# Exploring a minibinder's interface with a MarR regulator

The starting design is a 76-residue helical minibinder that lays its second helix across its target, a MarR family winged helix-turn-helix transcriptional regulator from Paenibacillus.

Target sequence: MAIDQEILEVSNMFRLLMKKASQDWNRGACKMNLTFPQFQILYSLNSRGSLKVSELADTLNLTSAAITGLTDKLCSQNYAERERATDDRRVVYVSITEEGVNAIDAVKETYRAMIERLFDQLSKEDIQHLRRIFAQMLVNIDN

Starting design: DRIKERYEELKEEISAAIERLDKMEDNPKTRRLKTLAKILIQEVDFAALMGLDDEAAEELLSRVASEFREILRAMQ

In silico complex, binder last:
Amino acid sequence: MAIDQEILEVSNMFRLLMKKASQDWNRGACKMNLTFPQFQILYSLNSRGSLKVSELADTLNLTSAAITGLTDKLCSQNYAERERATDDRRVVYVSITEEGVNAIDAVKETYRAMIERLFDQLSKEDIQHLRRIFAQMLVNIDN
Amino acid sequence: DRIKERYEELKEEISAAIERLDKMEDNPKTRRLKTLAKILIQEVDFAALMGLDDEAAEELLSRVASEFREILRAMQ
Repeated sequence: MAIDQEILEVSNMFRLLMKKASQDWNRGACKMNLTFPQFQILYSLNSRGSLKVSELADTLNLTSAAITGLTDKLCSQNYAERERATDDRRVVYVSITEEGVNAIDAVKETYRAMIERLFDQLSKEDIQHLRRIFAQMLVNIDN
Repeated sequence: DRIKERYEELKEEISAAIERLDKMEDNPKTRRLKTLAKILIQEVDFAALMGLDDEAAEELLSRVASEFREILRAMQ
């Protein structure tokens, strides 16, 4: 069977949706100068406390080098700080600052507003269908 | 906070199920169940981050628990 044309059309809509959602995030989070991965790092630090770069890398499925670059940026913004372990100075922990916590709170409100606009006019049934569909797609990727 | 405690309890149960799945034969069925279970953990983590009110948190916990029971049933 040839490639389903409707699947190709929906696939392109999905790609466009992701692009526009990313642009909307960048506009909303621009005041805090946070990318989504940086927000995820601050979220992890806020919920779990100080973490090693390797633990953050595992959590976000990124390399340690990528995490180091992201935390460098967060530190330059005073949203995070580094601290060497007292029992092993080769080990470096990252922790969130009070300013970082405030940045998370500001971004959360922006995110809520974005999601409300995105899902506006969708029924409860529509949302349930999306949940099922996305879950299946995630299963397909993991297989 | 009672909601936070329920979040952690549910995540512990789901994590234990994932560990059981890791010990089972690696095939499409067990991989599917692991992905679904990990999605549930992420939903709970995100709810805790966003600070859902009690009514929304109860609804989420009920749905997650229901879906988790389906995963457990499929593991039998």

Early in helix 2, binder residues T35, L36 and I39 cover a hydrophobic patch formed by target A135, L138 and V139. Farther along, binder F46, L49 and M50 meet an aromatic patch around target F39, Y43 and Y111. Helix 3 adds salt bridges.

All structures and binding changes here are computed, with nothing measured in the lab. Each variant is built on the best design so far, called the baseline.

## 1. D45M

Binder D45, on helix 2, only grazes target Y43. The predicted effect of D45M on binding is neutral, so the baseline stays. Methionine finds no lasting partner, suggesting that neither side chain contributes much in this pose.

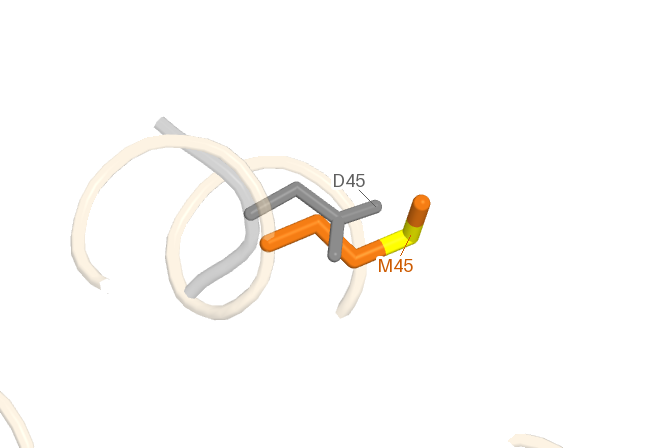
D45M, with the old binder overlaid on the new pose: the old side chain is gray and the new one orange, while target residues, otherwise blue, are too distant to appear. Only one of the repeated predictions is pictured each time, with dashes for its possible hydrogen bonds; a bond that most other predictions lack is treated as absent in the text.

## 2. R31Y, L40Q and E59Q

Binder R31 hydrogen-bonds to target N143, L40 brushes target R131, and E59 forms a salt bridge with target K124. Grafting these substitutions onto the baseline greatly loosens its predicted grip, and they are dropped. Y31 hardly reaches N143, and neither glutamine holds a contact. The lost polar interactions may matter, but their effects cannot be separated.

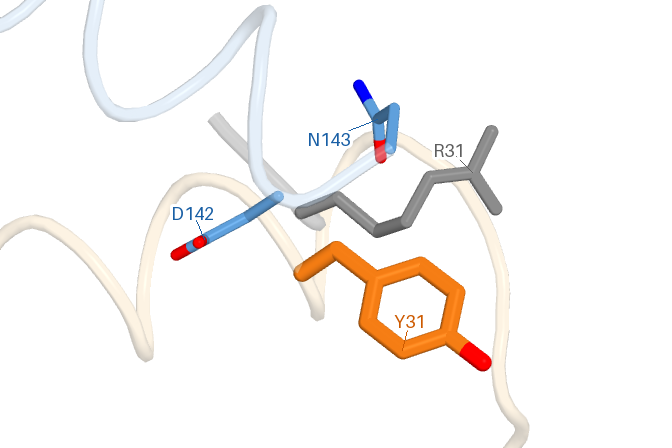
R31Y beside target D142 and N143.

## 3. T35Y, L40D and D45I

Binder T35 rests against target L138, V139 and D142, hydrogen-bonding to the last, while L40 and D45 skim target R131 and Y43. In the baseline, this trio seems very unfavorable to predicted binding and is discarded. The binder can no longer be placed reliably. Tyrosine may crowd a site that fits threonine, though either companion could be responsible.

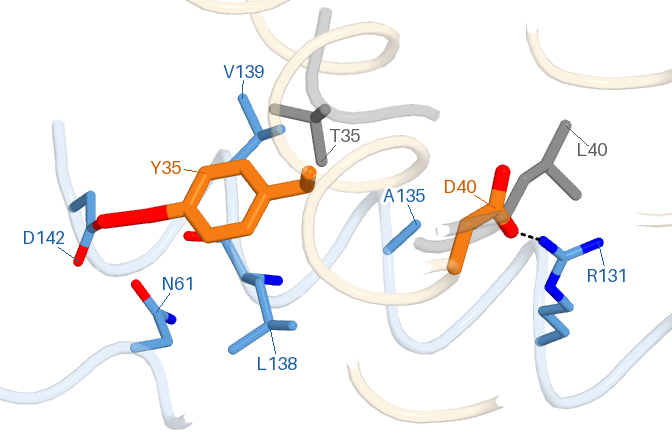
T35Y and L40D with target R131, A135, L138, V139 and D142.

## 4. E43Q

Binder E43, midway along helix 2, forms a salt bridge with target R131. When E43Q is evaluated, the computed call is neutral, and the baseline stands. Glutamine makes only glancing contact with R131, and binder M50 stops packing against target R112. The salt bridge appears dispensable.

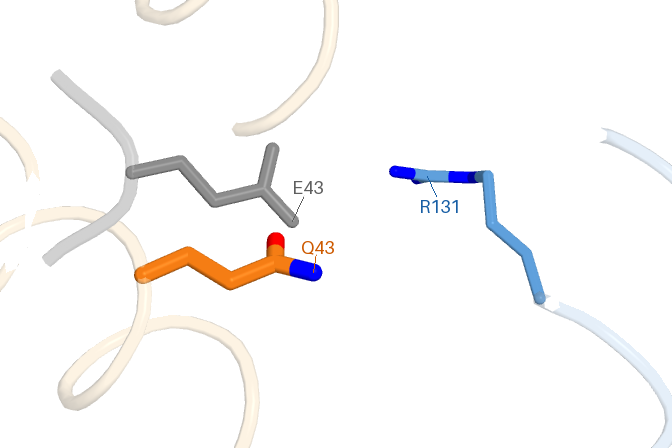
E43Q next to target R131.

## 5. F46L

Binder F46 leans on target Y111 in the aromatic patch. Introducing F46L improves the predicted grip, making this the new baseline. Leucine touches both Y43 and Y111 on the target, while binder K11, on helix 1, now hydrogen-bonds to target S47 and lies against R48. The smaller hydrophobic side chain may let the binder settle more snugly.

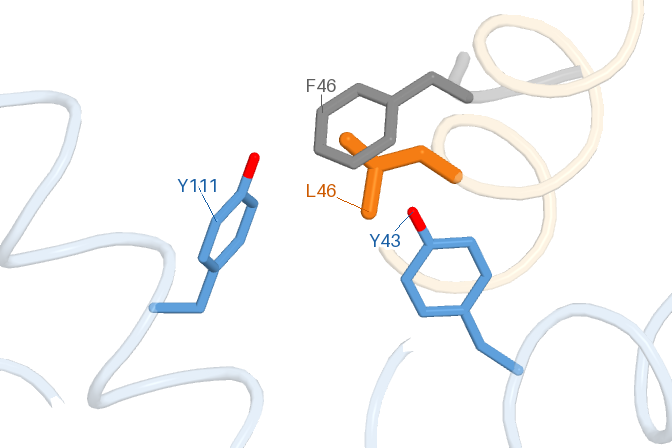
F46L with target Y43 and Y111.

## 6. T35V, I39F and L49D

Binder T35 and I39 cover the patch around target L138, while L49 nestles among target F39, Y43, I104 and K108. The combination looks highly unfavorable to modelled binding and is rejected. No dependable pose emerges. Plausible causes include placing a charge in a greasy pocket, removing threonine's hydrogen-bonding hydroxyl and crowding position 39.

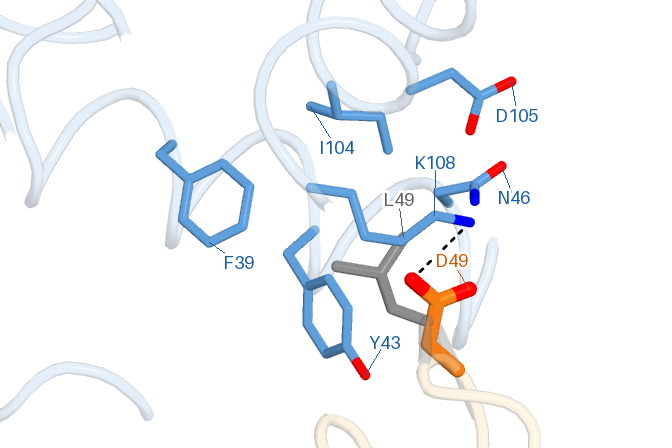
L49D among target F39, Y43, I104 and K108.

## 7. R32F

Binder R32 lies against target V139. The predicted verdict on R32F is unfavorable, so arginine stays. Phenylalanine still touches V139, but binder R31 shifts from target N143 to D142, T35 loses target V139, and I39 loses target A135. A rigid ring may disturb the seating of its neighbors.

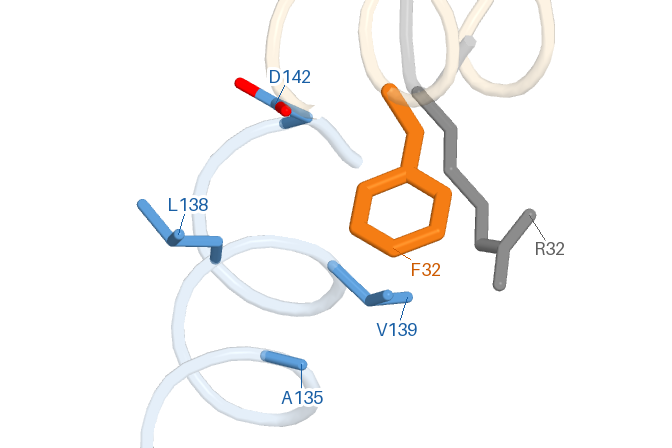
R32F near target A135, L138, V139 and D142.

## 8. R31F, E43N and L49F

Binder R31 bonds to target N143, E43 pairs with target R131, and L49 occupies the pocket by target F39. Adding these substitutions sharply weakens the expected grip, and none is kept. F49 preserves the pocket contacts, but F31 and N43 largely disengage, and binder I41 leaves target R48. Since removing E43's charge was tolerated earlier, position 31 is a reasonable but unproven suspect.

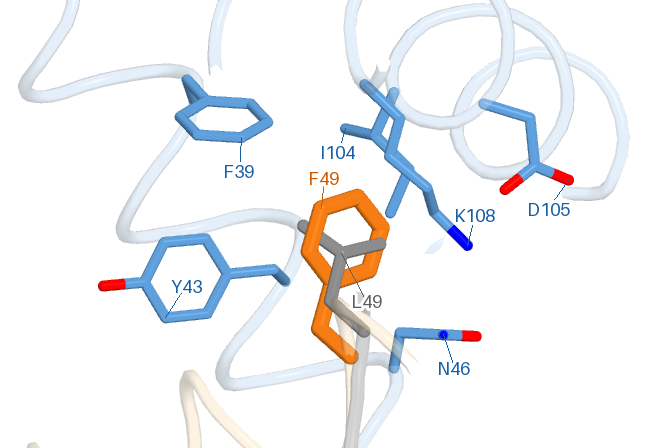
L49F with target F39, Y43, I104 and K108.

## 9. K11D, R32M and D45W

Binder K11 and D45 both engage target S47 and R48 in this baseline, D45 with a salt bridge to R48, while R32 touches target V139. Together, the substitutions appear unfavorable to predicted binding and are set aside. D11 takes over the salt bridge, M32 keeps V139, and W45 extends to target S44 and T59, although binder I41 loses R48. These contacts do not readily explain the decline.

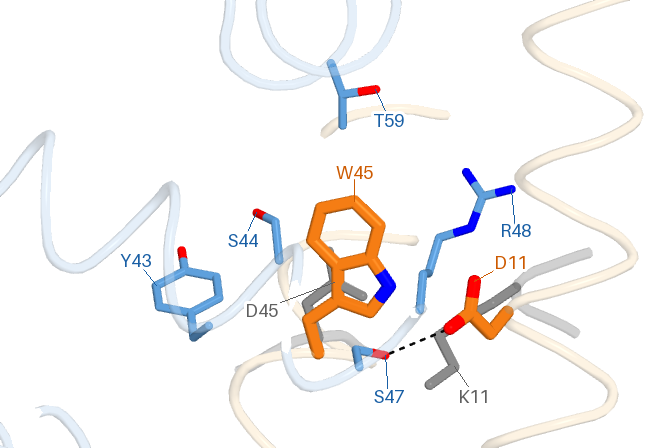
D45W and K11D with target Y43, S44, S47, R48 and T59.

## 10. E67H

Binder E67, on helix 3, also forms a salt bridge with target R131. For E67H, the computed call is neutral, and glutamate remains. Histidine hydrogen-bonds to R131 and rests against it, perhaps compensating for the lost charge pair. Elsewhere, binder R32 gains a hydrogen bond to target Q136, while binder K11 disengages.

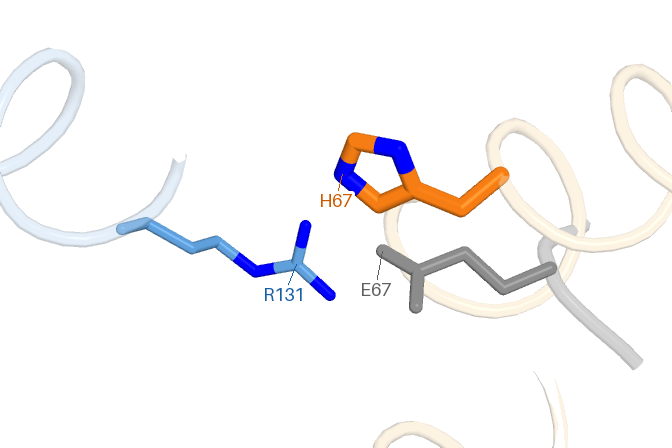
E67H beside target R131.

## 11. E43N, L46F and L49Y

Binder E43 pairs with target R131, while L46 and L49 sit on the aromatic patch. Grafting in this set leaves the predicted grip about the same, so the baseline holds. N43 only brushes R131, F46 adds target I115, and Y49 hydrogen-bonds to the backbone of target I104. Because L46F undoes an earlier gain, tyrosine may be making up the difference.

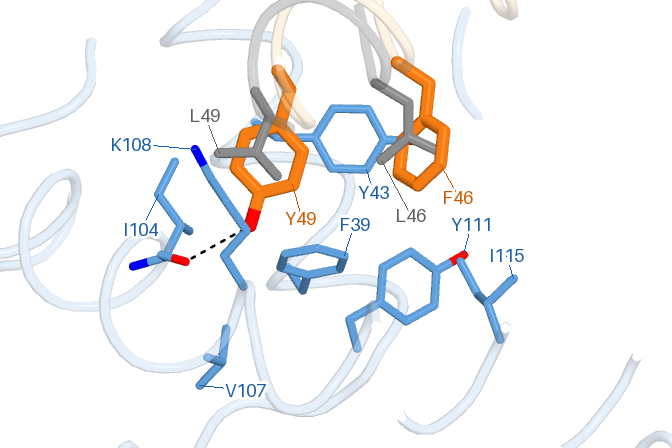
L49Y and L46F with target F39, Y43, I104, Y111 and I115.

## 12. E19A, I39L and L49P

Binder E19 sits near the like-charged target E55, and I39 touches target A135 and L138. Binder L49 occupies its pocket, with a backbone hydrogen bond to target K108. These changes seem severely unfavorable to computed binding and are discarded. The pose becomes uncertain. Proline could distort helix 2 at a key contact, though its effect is not isolated.

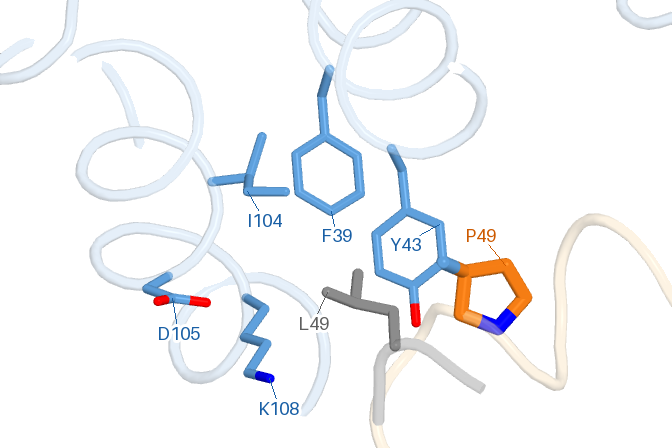
L49P among target F39, Y43, I104 and K108.

## 13. L49W

Binder L49 contacts target F39, Y43, I104 and K108. Evaluated alone, L49W is predicted to be favorable and joins the baseline. Tryptophan retains those partners and reaches target Y111, although binder M50 gives up packing against target K108 and its backbone bond to R112. The broad indole ring probably fills the pocket more completely.

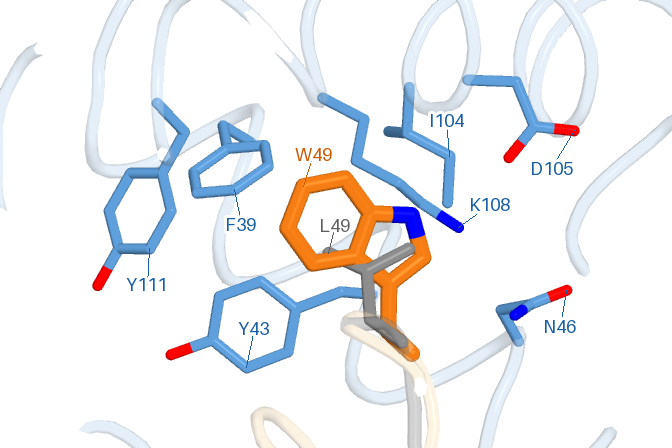
L49W with target F39, Y43, I104, K108 and Y111.

## 14. D22S, R31I and D45T

Binder D22 lies near the similarly negative target D58, and R31 bonds to target N143. Binder D45 contacts target Y43, S44, S47 and R48. Adding the trio tightens the modelled grip, and all are carried forward.

S22 has no persistent contact, while I31 rests against target D142 and N143. T45 loses the R48 salt bridge but keeps most of its packing, with a backbone hydrogen bond to S47. Binder W49 slips off target Y111. Reduced repulsion and new packing could both help, but no single substitution can take the credit.

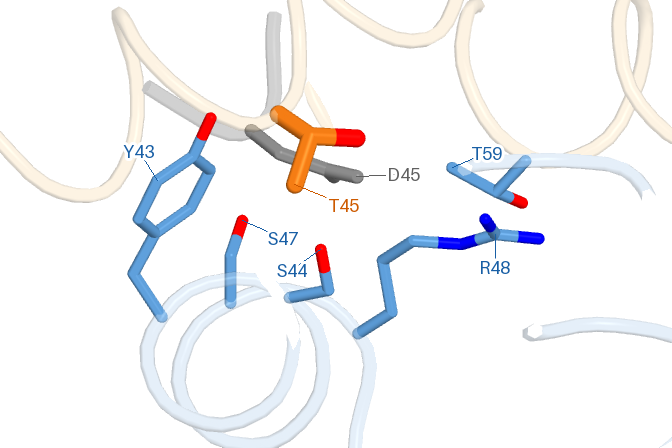
D45T with target Y43, S44, S47, R48 and T59.

## 15. R63E

Binder R63, on helix 3, lies against target R131 despite their shared positive charge. R63E seems unfavorable to predicted binding, so arginine is retained. Glutamate forms no stable contact, and distant contacts shift, with gains at the aromatic patch and losses at binder K11 and K38. Arginine's packing may outweigh the repulsion, especially with binder E43 and E67 already balancing R131's charge.

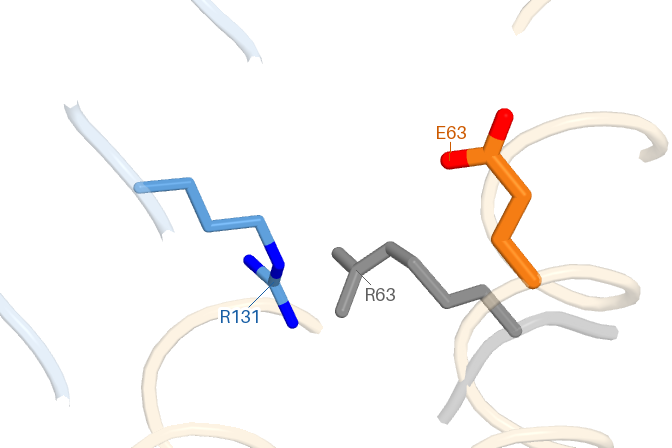
R63E near target R131.

## 16. L36A

Binder L36 presses against target V139. The computed call on L36A is strongly unfavorable, and leucine stays. Alanine no longer maintains contact with the target, probably leaving a gap in the hydrophobic packing. Even a residue with a modest footprint can matter greatly.

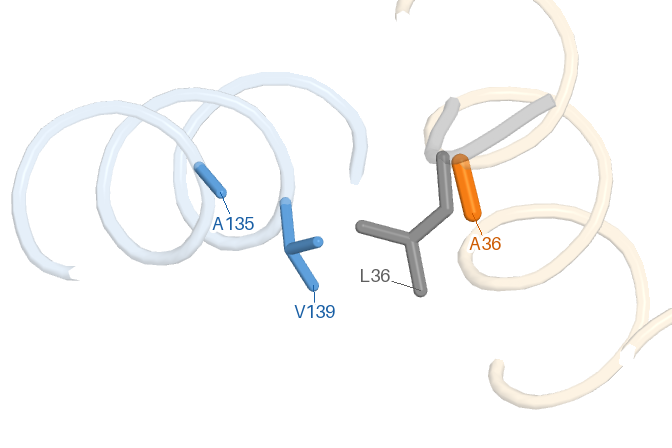
L36A with target A135 and V139.

## 17. E43D

Binder E43 still pairs with target R131. Shortening it through E43D loosens the predicted grip, so the baseline is unchanged. The salt bridge survives and binder W49 regains target Y111, but binder K11 and K38 lose contacts with target S47, R48 and D58. Since glutamine was tolerated, as was asparagine in one combination, the cost may come from shifting the binder to keep a shorter acid paired.

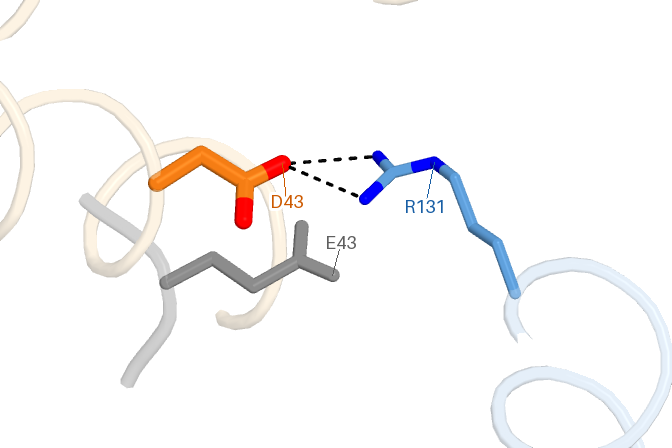
E43D beside target R131.

## What this target wants

The best design is variant 14, which carries D22S, R31I, D45T, F46L and L49W. It is predicted to bind far better than the start, with a confidently modelled interface.

Final design: DRIKERYEELKEEISAAIERLSKMEDNPKTIRLKTLAKILIQEVTLAAWMGLDDEAAEELLSRVASEFREILRAMQ

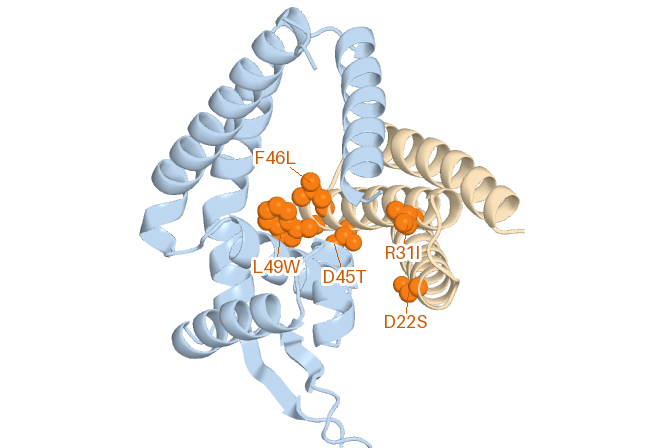
The final complex, with the target pale blue, the binder pale orange and side chains that differ from the start as orange spheres.

The predictions favor a helix 2 anchored on both hydrophobic patches. At the target's aromatic patch, they prefer leucine at binder position 46 and tryptophan at 49, each supported by a single substitution. At the patch around target V139, they favor keeping the bulk of binder L36, and arginine over phenylalanine at 32. Binder T35 and I39 also look worth preserving, though they were changed only in combinations.

Around these anchors, the predictions favor binder S22, I31 and T45 as a set. Facing target R131, they tolerate losing either salt bridge, through glutamine at 43 or histidine at 67, but disfavor aspartate at 43 and glutamate at 63. On the weaker evidence of combined substitutions, they also discourage aromatic rings at 31 and 35, and aspartate or proline at 49. Overall, they reward well-fitted hydrophobic side chains more consistently than matched charges.